Target, a nuclear transport factor 2 family protein from Brevundimonas: MIAAALISALTVCEPGAVARTAAEAVDAFMAAYNARDLAAAEAVISPGARIGLGAGLQMTGADLIGNYRTHIFLTEPAYVMRPLQQLAVGDTVAQTEAFTGGPQGTFTGLTVYRVKDGCIVEMSVNT

Starting nanobody, numbered sequentially rather than by an antibody scheme: DVQLQASGGGSVQAGGSLRLSCVASQNNVVFMYVGWYRQVPGSQRERVALIGLNRPGYAGSVEGRFTISRDNAKNSIYLQMNNLKPEDSAVYYCRAISSGDYWGQGTQVTVSS

In silico complex, binder last:
């Protein structure tokens, strides 16, 4: 049962498994988040990704997925991210995002993503 | 299974200060949202301060007087309360959200005229 669940239930982002640009990976993340598609989010965010939030808070990609699974995707259905402007150079994507419907109301953030071989490996959210 | 232990409450004269602390029982859990809430008997819990993705947010009645902070290395959440008023008297609860939604047991703050 555990082995079957690991084979069938976990779709982690493995570098090189999906050929896509850094911008395409960020777009896939936006779509997965807004669709509350946990499997799609896991397929684009490396579990070891370094997620930086303001005030020095850091978590892993696995921590972020856990927050989606148990809180945001479950109890905050109106909390969405809308991409505004995107700039991509190589493995780096800088994107402004409008956040609405969540616990802190409406605001805009600048997120810098690093993508390696089709997987988000770093995310720095600045507000 | 994470437990939050709140402390630092007490009695103080109006205009005084208190610093509340909240310590999480496990240091391997990262909380995306942390906050302080307060409750007087017969009322719903009121959100006082919240740290999440945006800058810290405060209830209008405490803005400029209260400051929420966190120390991830110590698994701790703090509320600095300055210029306290009698209407700030309440039981204060910390809350932390990660893969679960956790609440502290509460700490009483009493502000005398």
């Amino acid at each position: 049962m555990i082995a079957a669940a690991l084979i069938s239930a976990l779709t982690v982002c493995e570098p090189g498994a999906v050929a896509r640009t850094a911008a395409e990976a960020v777009d896939a993340f936006m779509a997965a988040y807004n669709a509350r598609d946990l499997a799609a989010a896991e397929a684009v965010i490396s579990p070891g990704a370094r997620i930086g939030l303001g005030a020095g808070l850091q978590m892993t990609g696995a921590d972020l997925i856990g927050n989606y699974r148990t809180h945001i995707f479950l109890t905050e259905p109106a909390y969405v991210m809308r991409p505004l402007q995107q700039l991509a150079v190589g493995d780096t994507v800088a994107q402004t995002e409008a956040f609405t419907g969540g616990p802190q109301g409406t605001f805009t953030g600048l997120t810098v993503y690093r993508v390696k071989d089709g997987c988000i490996v770093e995310m720095s959210v600045n507000t | 299974d994470v437990q939050l232990q709140a402390s630092g409450g007490g009695s103080v004269q109006a205009g005084g200060s208190l610093r509340l602390s909240c310590v999480a029982s496990q240091n391997n859990v990262v909380f995306m949202y942390v906050g302080w809430y307060r409750q007087v008997p017969g009322s719903q819990r009121e959100r006082v301060a919240l740290i999440g993705l945006n800058r810290p947010g405060y209830a209008g009645s405490v803005e400029g007087r209260f400051t929420i902070s966190r120390d991830n290395a110590k698994n701790s959440i703090y509320l600095q309360m300055n210029n306290l008023k009698p209407e700030d008297s309440a039981v204060y609860y910390c809350r932390a959200i990660s893969s679960g939604d956790y609440w502290g047991q509460g700490t009483q703050v009493t502000v005398s005229s």

The site combined a helical stretch of the target (D63 to T75), hydrophobic strand residues (L53, L57, M59, F99, F107) and loop residues such as Y79, P103, Q104 and T127. At the start, the nanobody's CDR3 lay against the helical stretch, CDR1 mainly between helix and strands, and CDR2 against the phenylalanines and Q104. Every structure and binding effect here was computed, not measured. Each variant made one change to the baseline, meaning the best design up to that point.

The first variant was R55W in CDR2, where the arginine's backbone hydrogen-bonded to target Q104. It came out behind the starting design in the prediction. No reliable pose emerged, so the cause is uncertain, though a rigid indole may fit poorly where a flexible, charged chain had been.

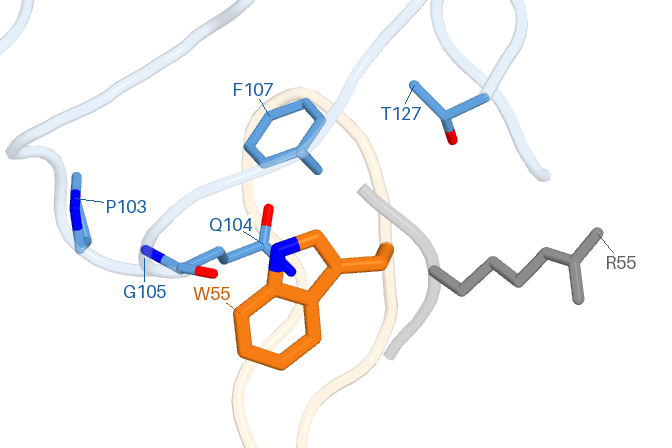
R55W near target Q104, F107 and T127, with the old side chain in gray, the new one in orange and target residues in blue. These views use one predicted model apiece and draw its polar contacts as dashes; the discussion ignores those that don't recur across predictions.

In CDR3, I97T replaced an isoleucine that rested against target H71. This variant came out far ahead in the prediction and became the baseline. Threonine kept that packing and added hydrogen bonds to target N67 and H71, while the binder's R95 gained one to target T75. A hydroxyl probably suits these polar helix residues better than pure hydrocarbon does.

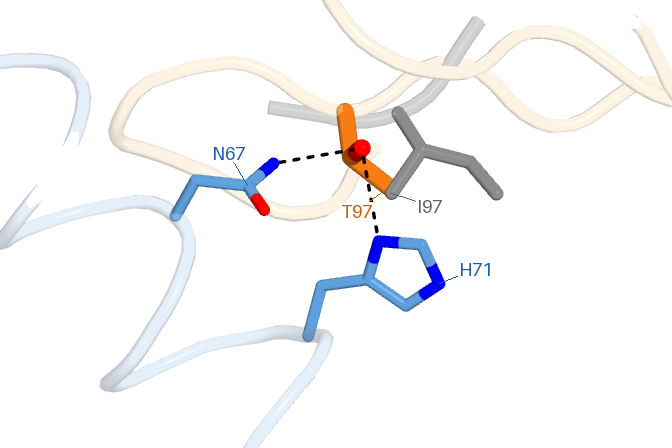
I97T beside target N67 and H71.

Next door, S98A changed a serine whose backbone now hydrogen-bonded to target N67, including to its backbone. The prediction put it behind the baseline. Alanine only grazed target N67, T70 and H71. It has the same backbone atoms as serine, so the hydroxyl may have been helping to hold the loop in a bonding position.

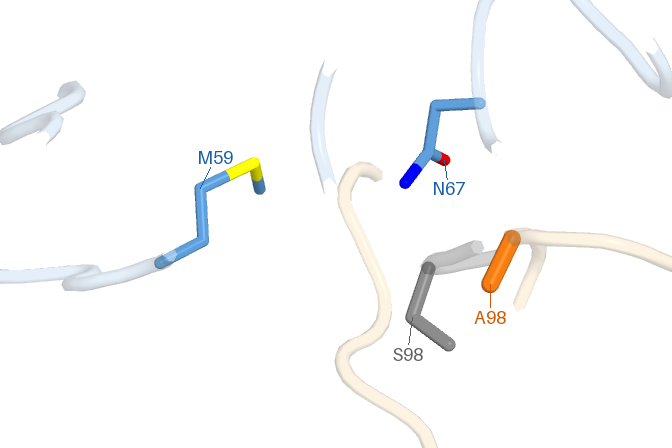
S98A with target M59 and N67.

L53N changed the binder's own L53 in CDR2, which packed against target F99 and F107 and made backbone hydrogen bonds to target Q104 and T127. It fell far behind in the prediction, and the complex could not be modelled with confidence. Two phenylalanines offer an amide little to pair with, so this pocket likely needs a hydrophobic occupant.

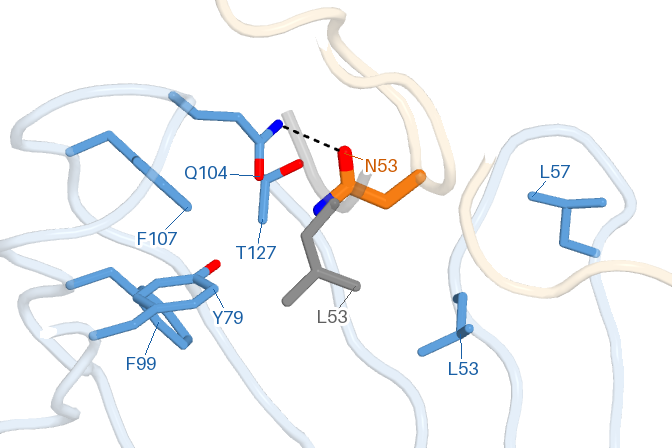
L53N on the binder, among target L53, F99, F107, Q104 and T127.

Back in CDR3, S99A altered a serine that sat against target G66 and bonded to target T70 through its backbone. This one came out behind in the prediction. The bond disappeared, and alanine made only faint contact with the helix. Serine may help position this part of the loop, although the lost bond did not use its side chain.

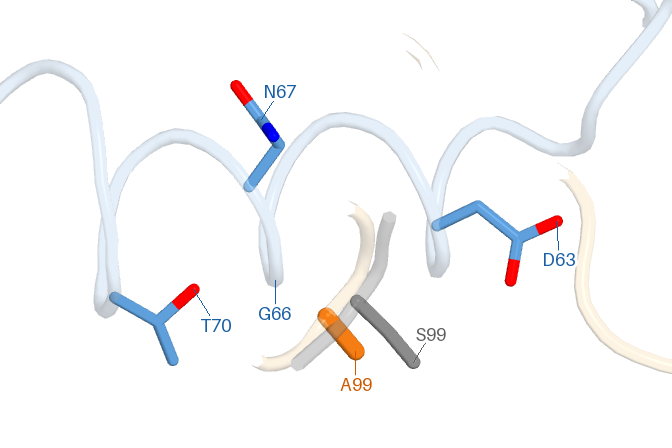
S99A facing target D63, G66, N67 and T70.

T97S removed a methyl group from the threonine that packed on target H71 and hydrogen-bonded to both it and target N67. In the prediction it came out ahead, so the baseline now carried S97. Serine kept all of those interactions, and the binder's D101 picked up packing on H71. The methyl was evidently dispensable, and losing it may have let CDR3 settle more comfortably.

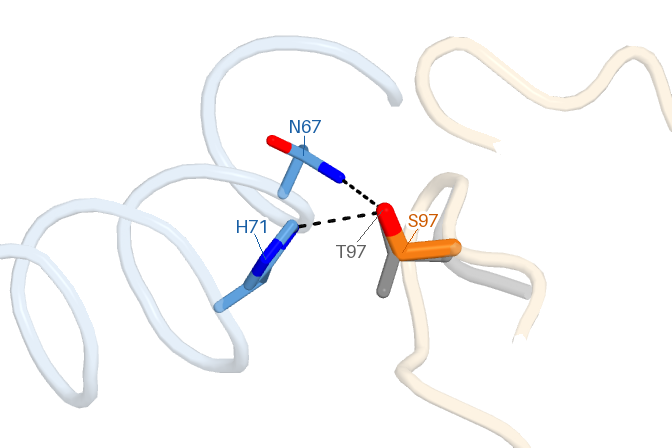
T97S next to target N67 and H71.

S97A then took away the hydroxyl at that position, where serine engaged target N67 and H71. The variant landed far behind in the prediction. Alanine lost both hydrogen bonds and hardly reached H71. Small size alone was therefore not enough, which points to the hydroxyl as the useful feature of both serine and threonine.

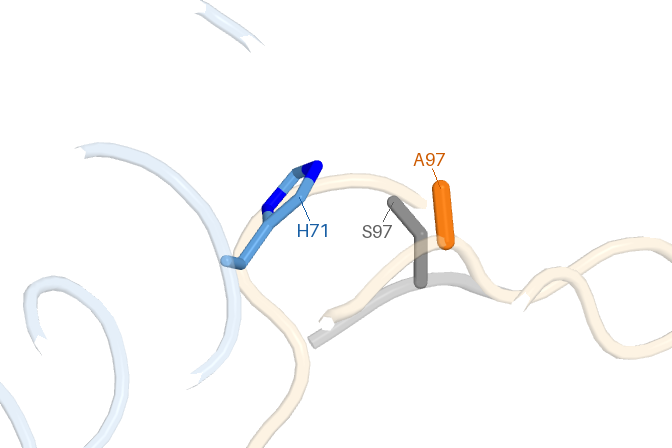
S97A near target H71, with the old binder laid onto the new pose.

With S99V, a branched hydrophobic residue replaced the serine whose backbone bonded to target T70. The prediction placed it well behind the baseline. Valine packed against T70 but lacked the hydrogen bond, and several CDR1 contacts rearranged. Both alanine and valine lost that bond, which suggests that a small polar residue seats the backbone better here.

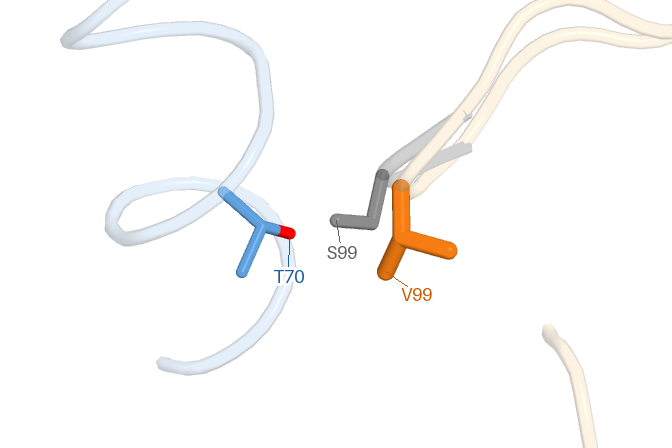
S99V by target T70, with the old binder laid onto the new pose.

L50Q changed a CDR2 leucine that lay against target P103 and Q104. It came out about level in the prediction, and the baseline kept leucine. Glutamine still packed on P103 and hydrogen-bonded to its backbone, but gave up the packing on Q104. The new bond may simply have offset the lost contact.

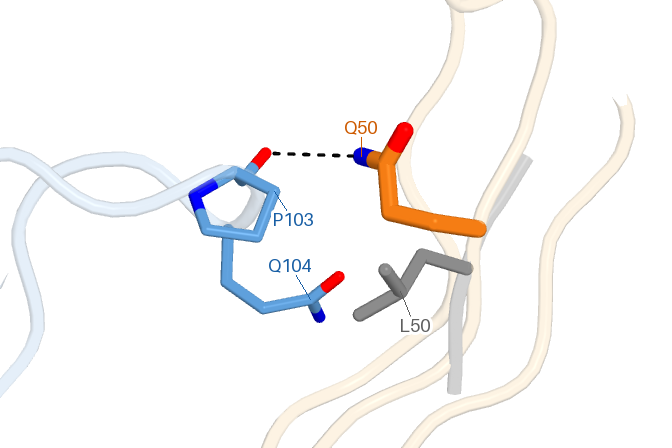
L50Q alongside target P103 and Q104.

S98A was tried again, now on the S97 baseline, where S98 still made its backbone bonds to target N67. This time it came out far behind in the prediction. Those bonds vanished again, and the binder's M32 also lost its packing on target M59 and L64. The repeat supports a role for this serine in positioning the loop, with either threonine or serine beside it.

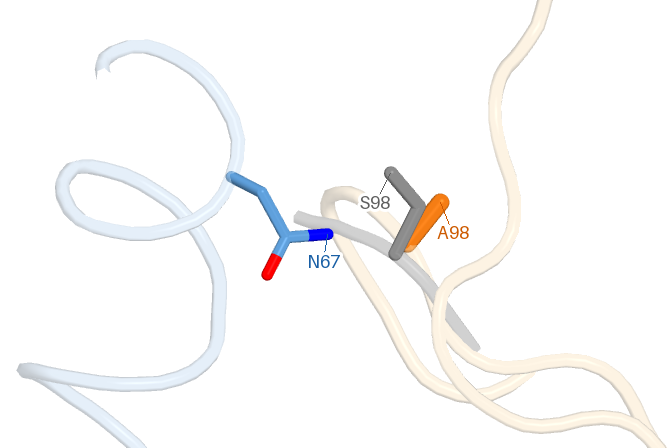
S98A near target N67, with the old binder laid onto the new pose.

R55G removed the side chain of the CDR2 arginine whose backbone bonded to target Q104. The prediction left it far behind, with no dependable pose to inspect. Glycine can make backbone bonds too, so the arginine probably contributed something more, perhaps by supporting the shape of the loop.

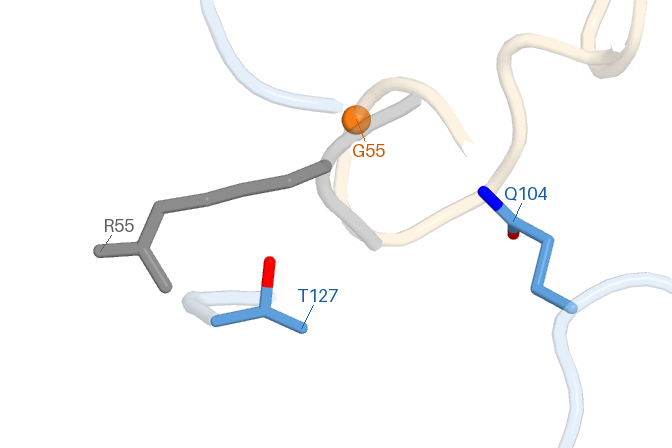
R55G near target Q104 and T127, with the variant laid onto the earlier pose.

G52H added a ring at a CDR2 position where glycine only brushed target Q104. It came out far ahead in the prediction and was carried forward with S97. Histidine packed against target Y79, and its backbone bonded to Q104. The binder's L53 and N54 gave up their own bonds to Q104, but N54 gained one to the backbone of target L53, and R55 now packed on Q104. The ring likely filled unused space next to the tyrosine, with the rest of CDR2 adjusting around it.

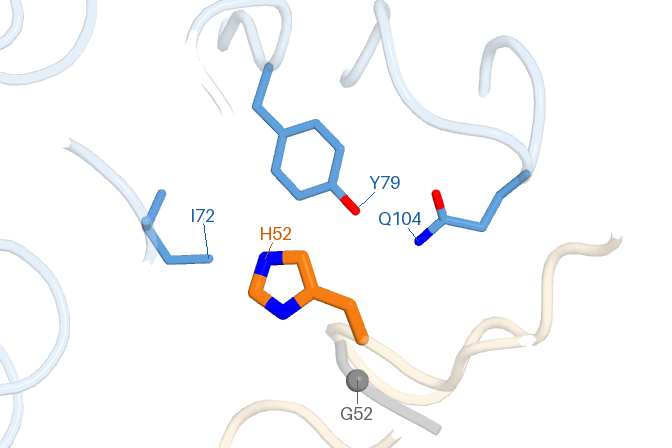
G52H with target I72, Y79 and Q104.

Further along CDR2, P56I replaced a proline that had only marginal contact with target Q104. The result was far behind the new baseline in the prediction, and no trustworthy pose was found. Direct contacts do not explain this. Proline restricts the backbone, so it may have been holding the loop in shape for its neighbours.

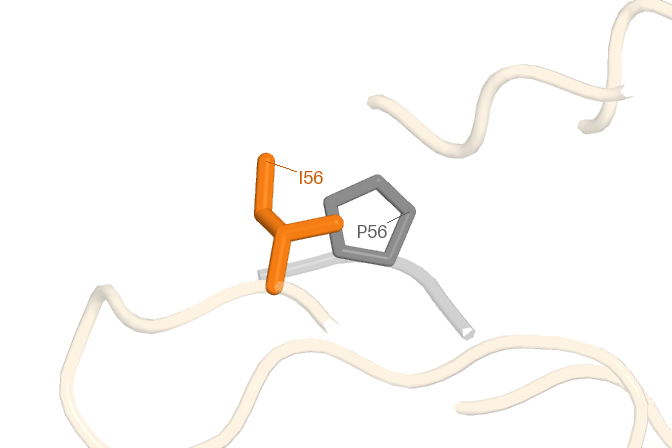
P56I, with no target residue close enough to be drawn.

G57R put a long, charged side chain where the binder's glycine had skimmed target P103 and Q104. It came out behind in the prediction. The new arginine packed on Q104 and bonded to its backbone, but the binder's R55 lost its packing on Q104 and its bond to target T127, and R95 lost a bond to target H71. The added contacts seem to have come at the expense of more useful ones.

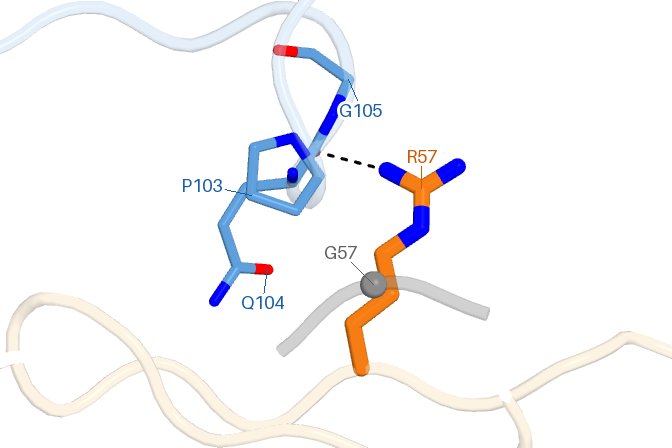
G57R beside target P103, Q104 and G105.

In CDR1, M32N changed a methionine nestled among target L53, M59, L64 and N67. The prediction put this variant far behind and gave no convincing pose. That patch is mostly hydrophobic, and a shorter, polar asparagine would probably leave it underfilled while burying an amide.

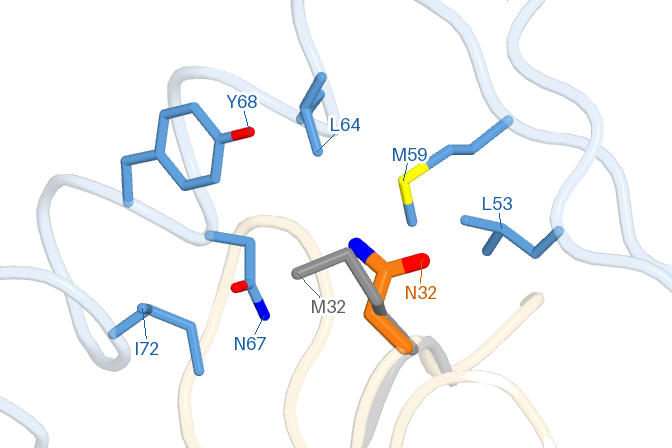
M32N among target L53, M59, L64 and N67, with the variant laid onto the earlier pose.

R55Y replaced the binder's arginine, which in this baseline packed on target Q104 and F107 and hydrogen-bonded to the backbone of target T127. It finished far behind in the prediction. The pose shifted, taking tyrosine to target L64 and Y68, and the binder's N54 and S98 lost their bonds to the target backbone. Tryptophan, glycine and tyrosine had all done worse here, which suggests that arginine's combination of reach, flexibility and a polar tip is hard to replace.

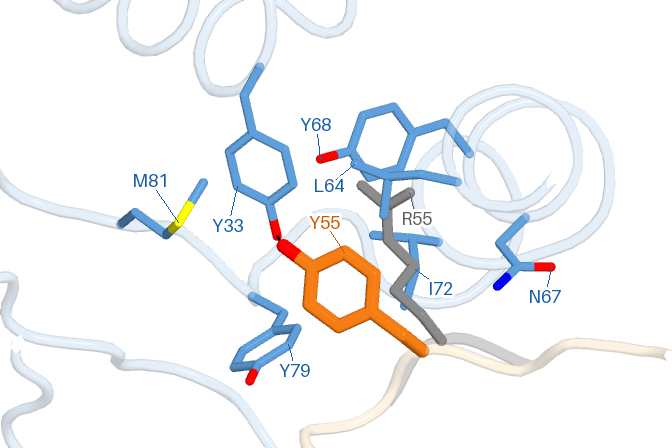
R55Y with target L64, Y68, I72 and Y79, with the old binder laid onto the new pose.

V30G stripped the side chain from a CDR1 valine that leaned on target L57 and Q58. In the prediction it came out behind. Glycine made only glancing contact with target Q58 and M59. The binder's framework R70 moved against L57, but apparently did not make up for the valine's packing on that strand.

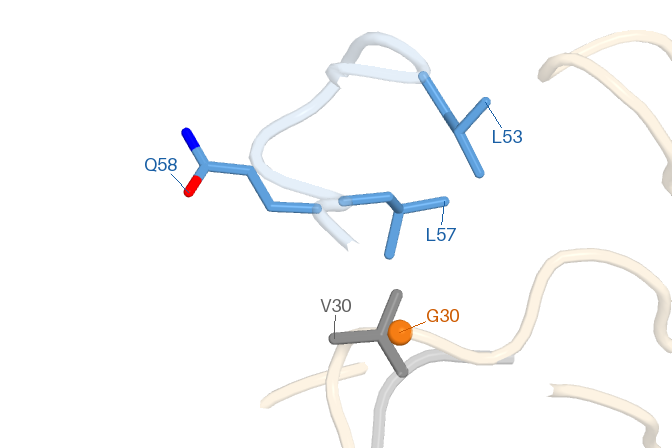
V30G near target L53, L57 and Q58.

S97Q offered a longer polar side chain in place of the CDR3 serine bonded to target N67 and H71. It came out far behind in the prediction. Glutamine kept the interactions with H71 but lost N67, and the binder's R55 lost its hold on target Q104 and T127. The extra length probably could not bridge both helix residues without disturbing the wider fit.

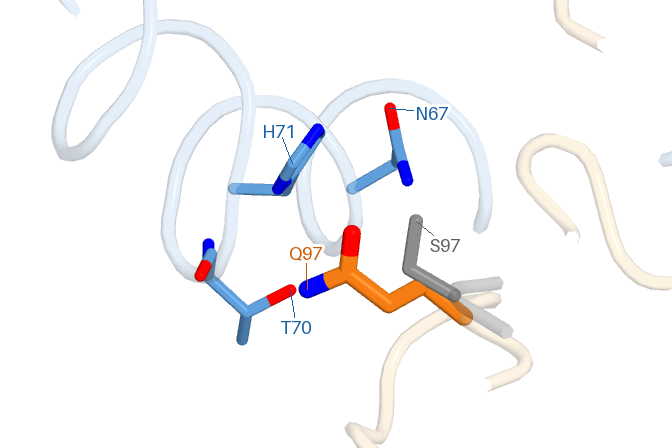
S97Q facing target N67, T70 and H71.

S97D put a short acidic residue at the same position, where serine bridged target N67 and H71. The prediction had it trailing the baseline by a wide margin. Aspartate kept both hydrogen bonds and the packing on H71, so the contacts do not account for the result. One possibility is the cost of partly burying a charge where a neutral hydroxyl would serve.

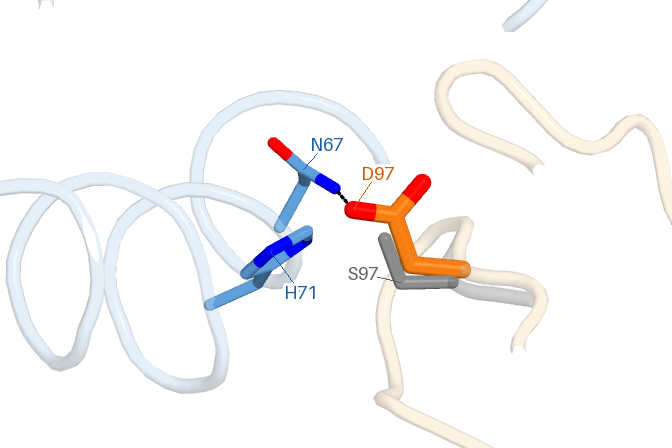
S97D beside target N67 and H71.

The best design overall carried G52H and I97S, the latter reached by way of threonine. It came out far ahead of the starting nanobody in the prediction, with a confidently modelled interface.

Final sequence: DVQLQASGGGSVQAGGSLRLSCVASQNNVVFMYVGWYRQVPGSQRERVALIHLNRPGYAGSVEGRFTISRDNAKNSIYLQMNNLKPEDSAVYYCRASSSGDYWGQGTQVTVSS

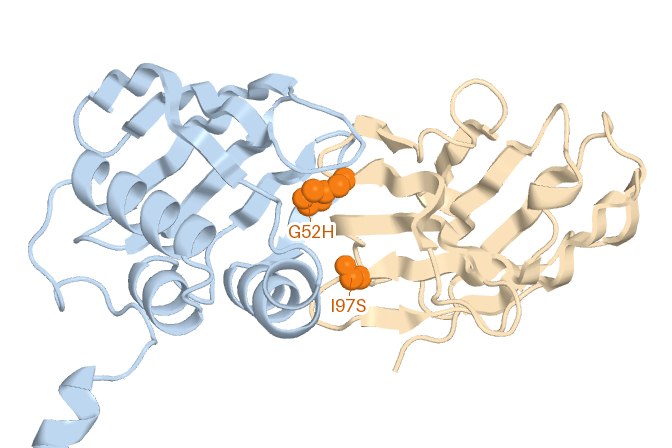
The whole final complex, with the target in pale blue, the binder in pale orange and the side chains that differ from the start as orange spheres.

Along this target's helix, the predictions favor small, neutral, hydroxyl-bearing residues in CDR3. Binder position 97 did best as serine, bridging target N67 and H71, with threonine next. Hydrophobic, longer or acidic residues were all less suitable there. Serine was also preferred at binder positions 98 and 99, where the backbone bonded to target N67 and T70.

On the strands, the predictions favor hydrophobic packing: binder M32 against target L53, M59 and L64, binder L53 against target F99 and F107, and binder V30 against target L57. Asparagine at 32 or 53 and glycine at 30 are best avoided.

Around the target's loops, they favor histidine at binder position 52 against target Y79, and arginine at 55 reaching target Q104, F107 and T127, while position 50 accepted either leucine or glutamine. They also favor keeping the binder's P56 and G57, even though both hardly touched the target, probably because bulkier replacements disturb the CDR2 contacts around them.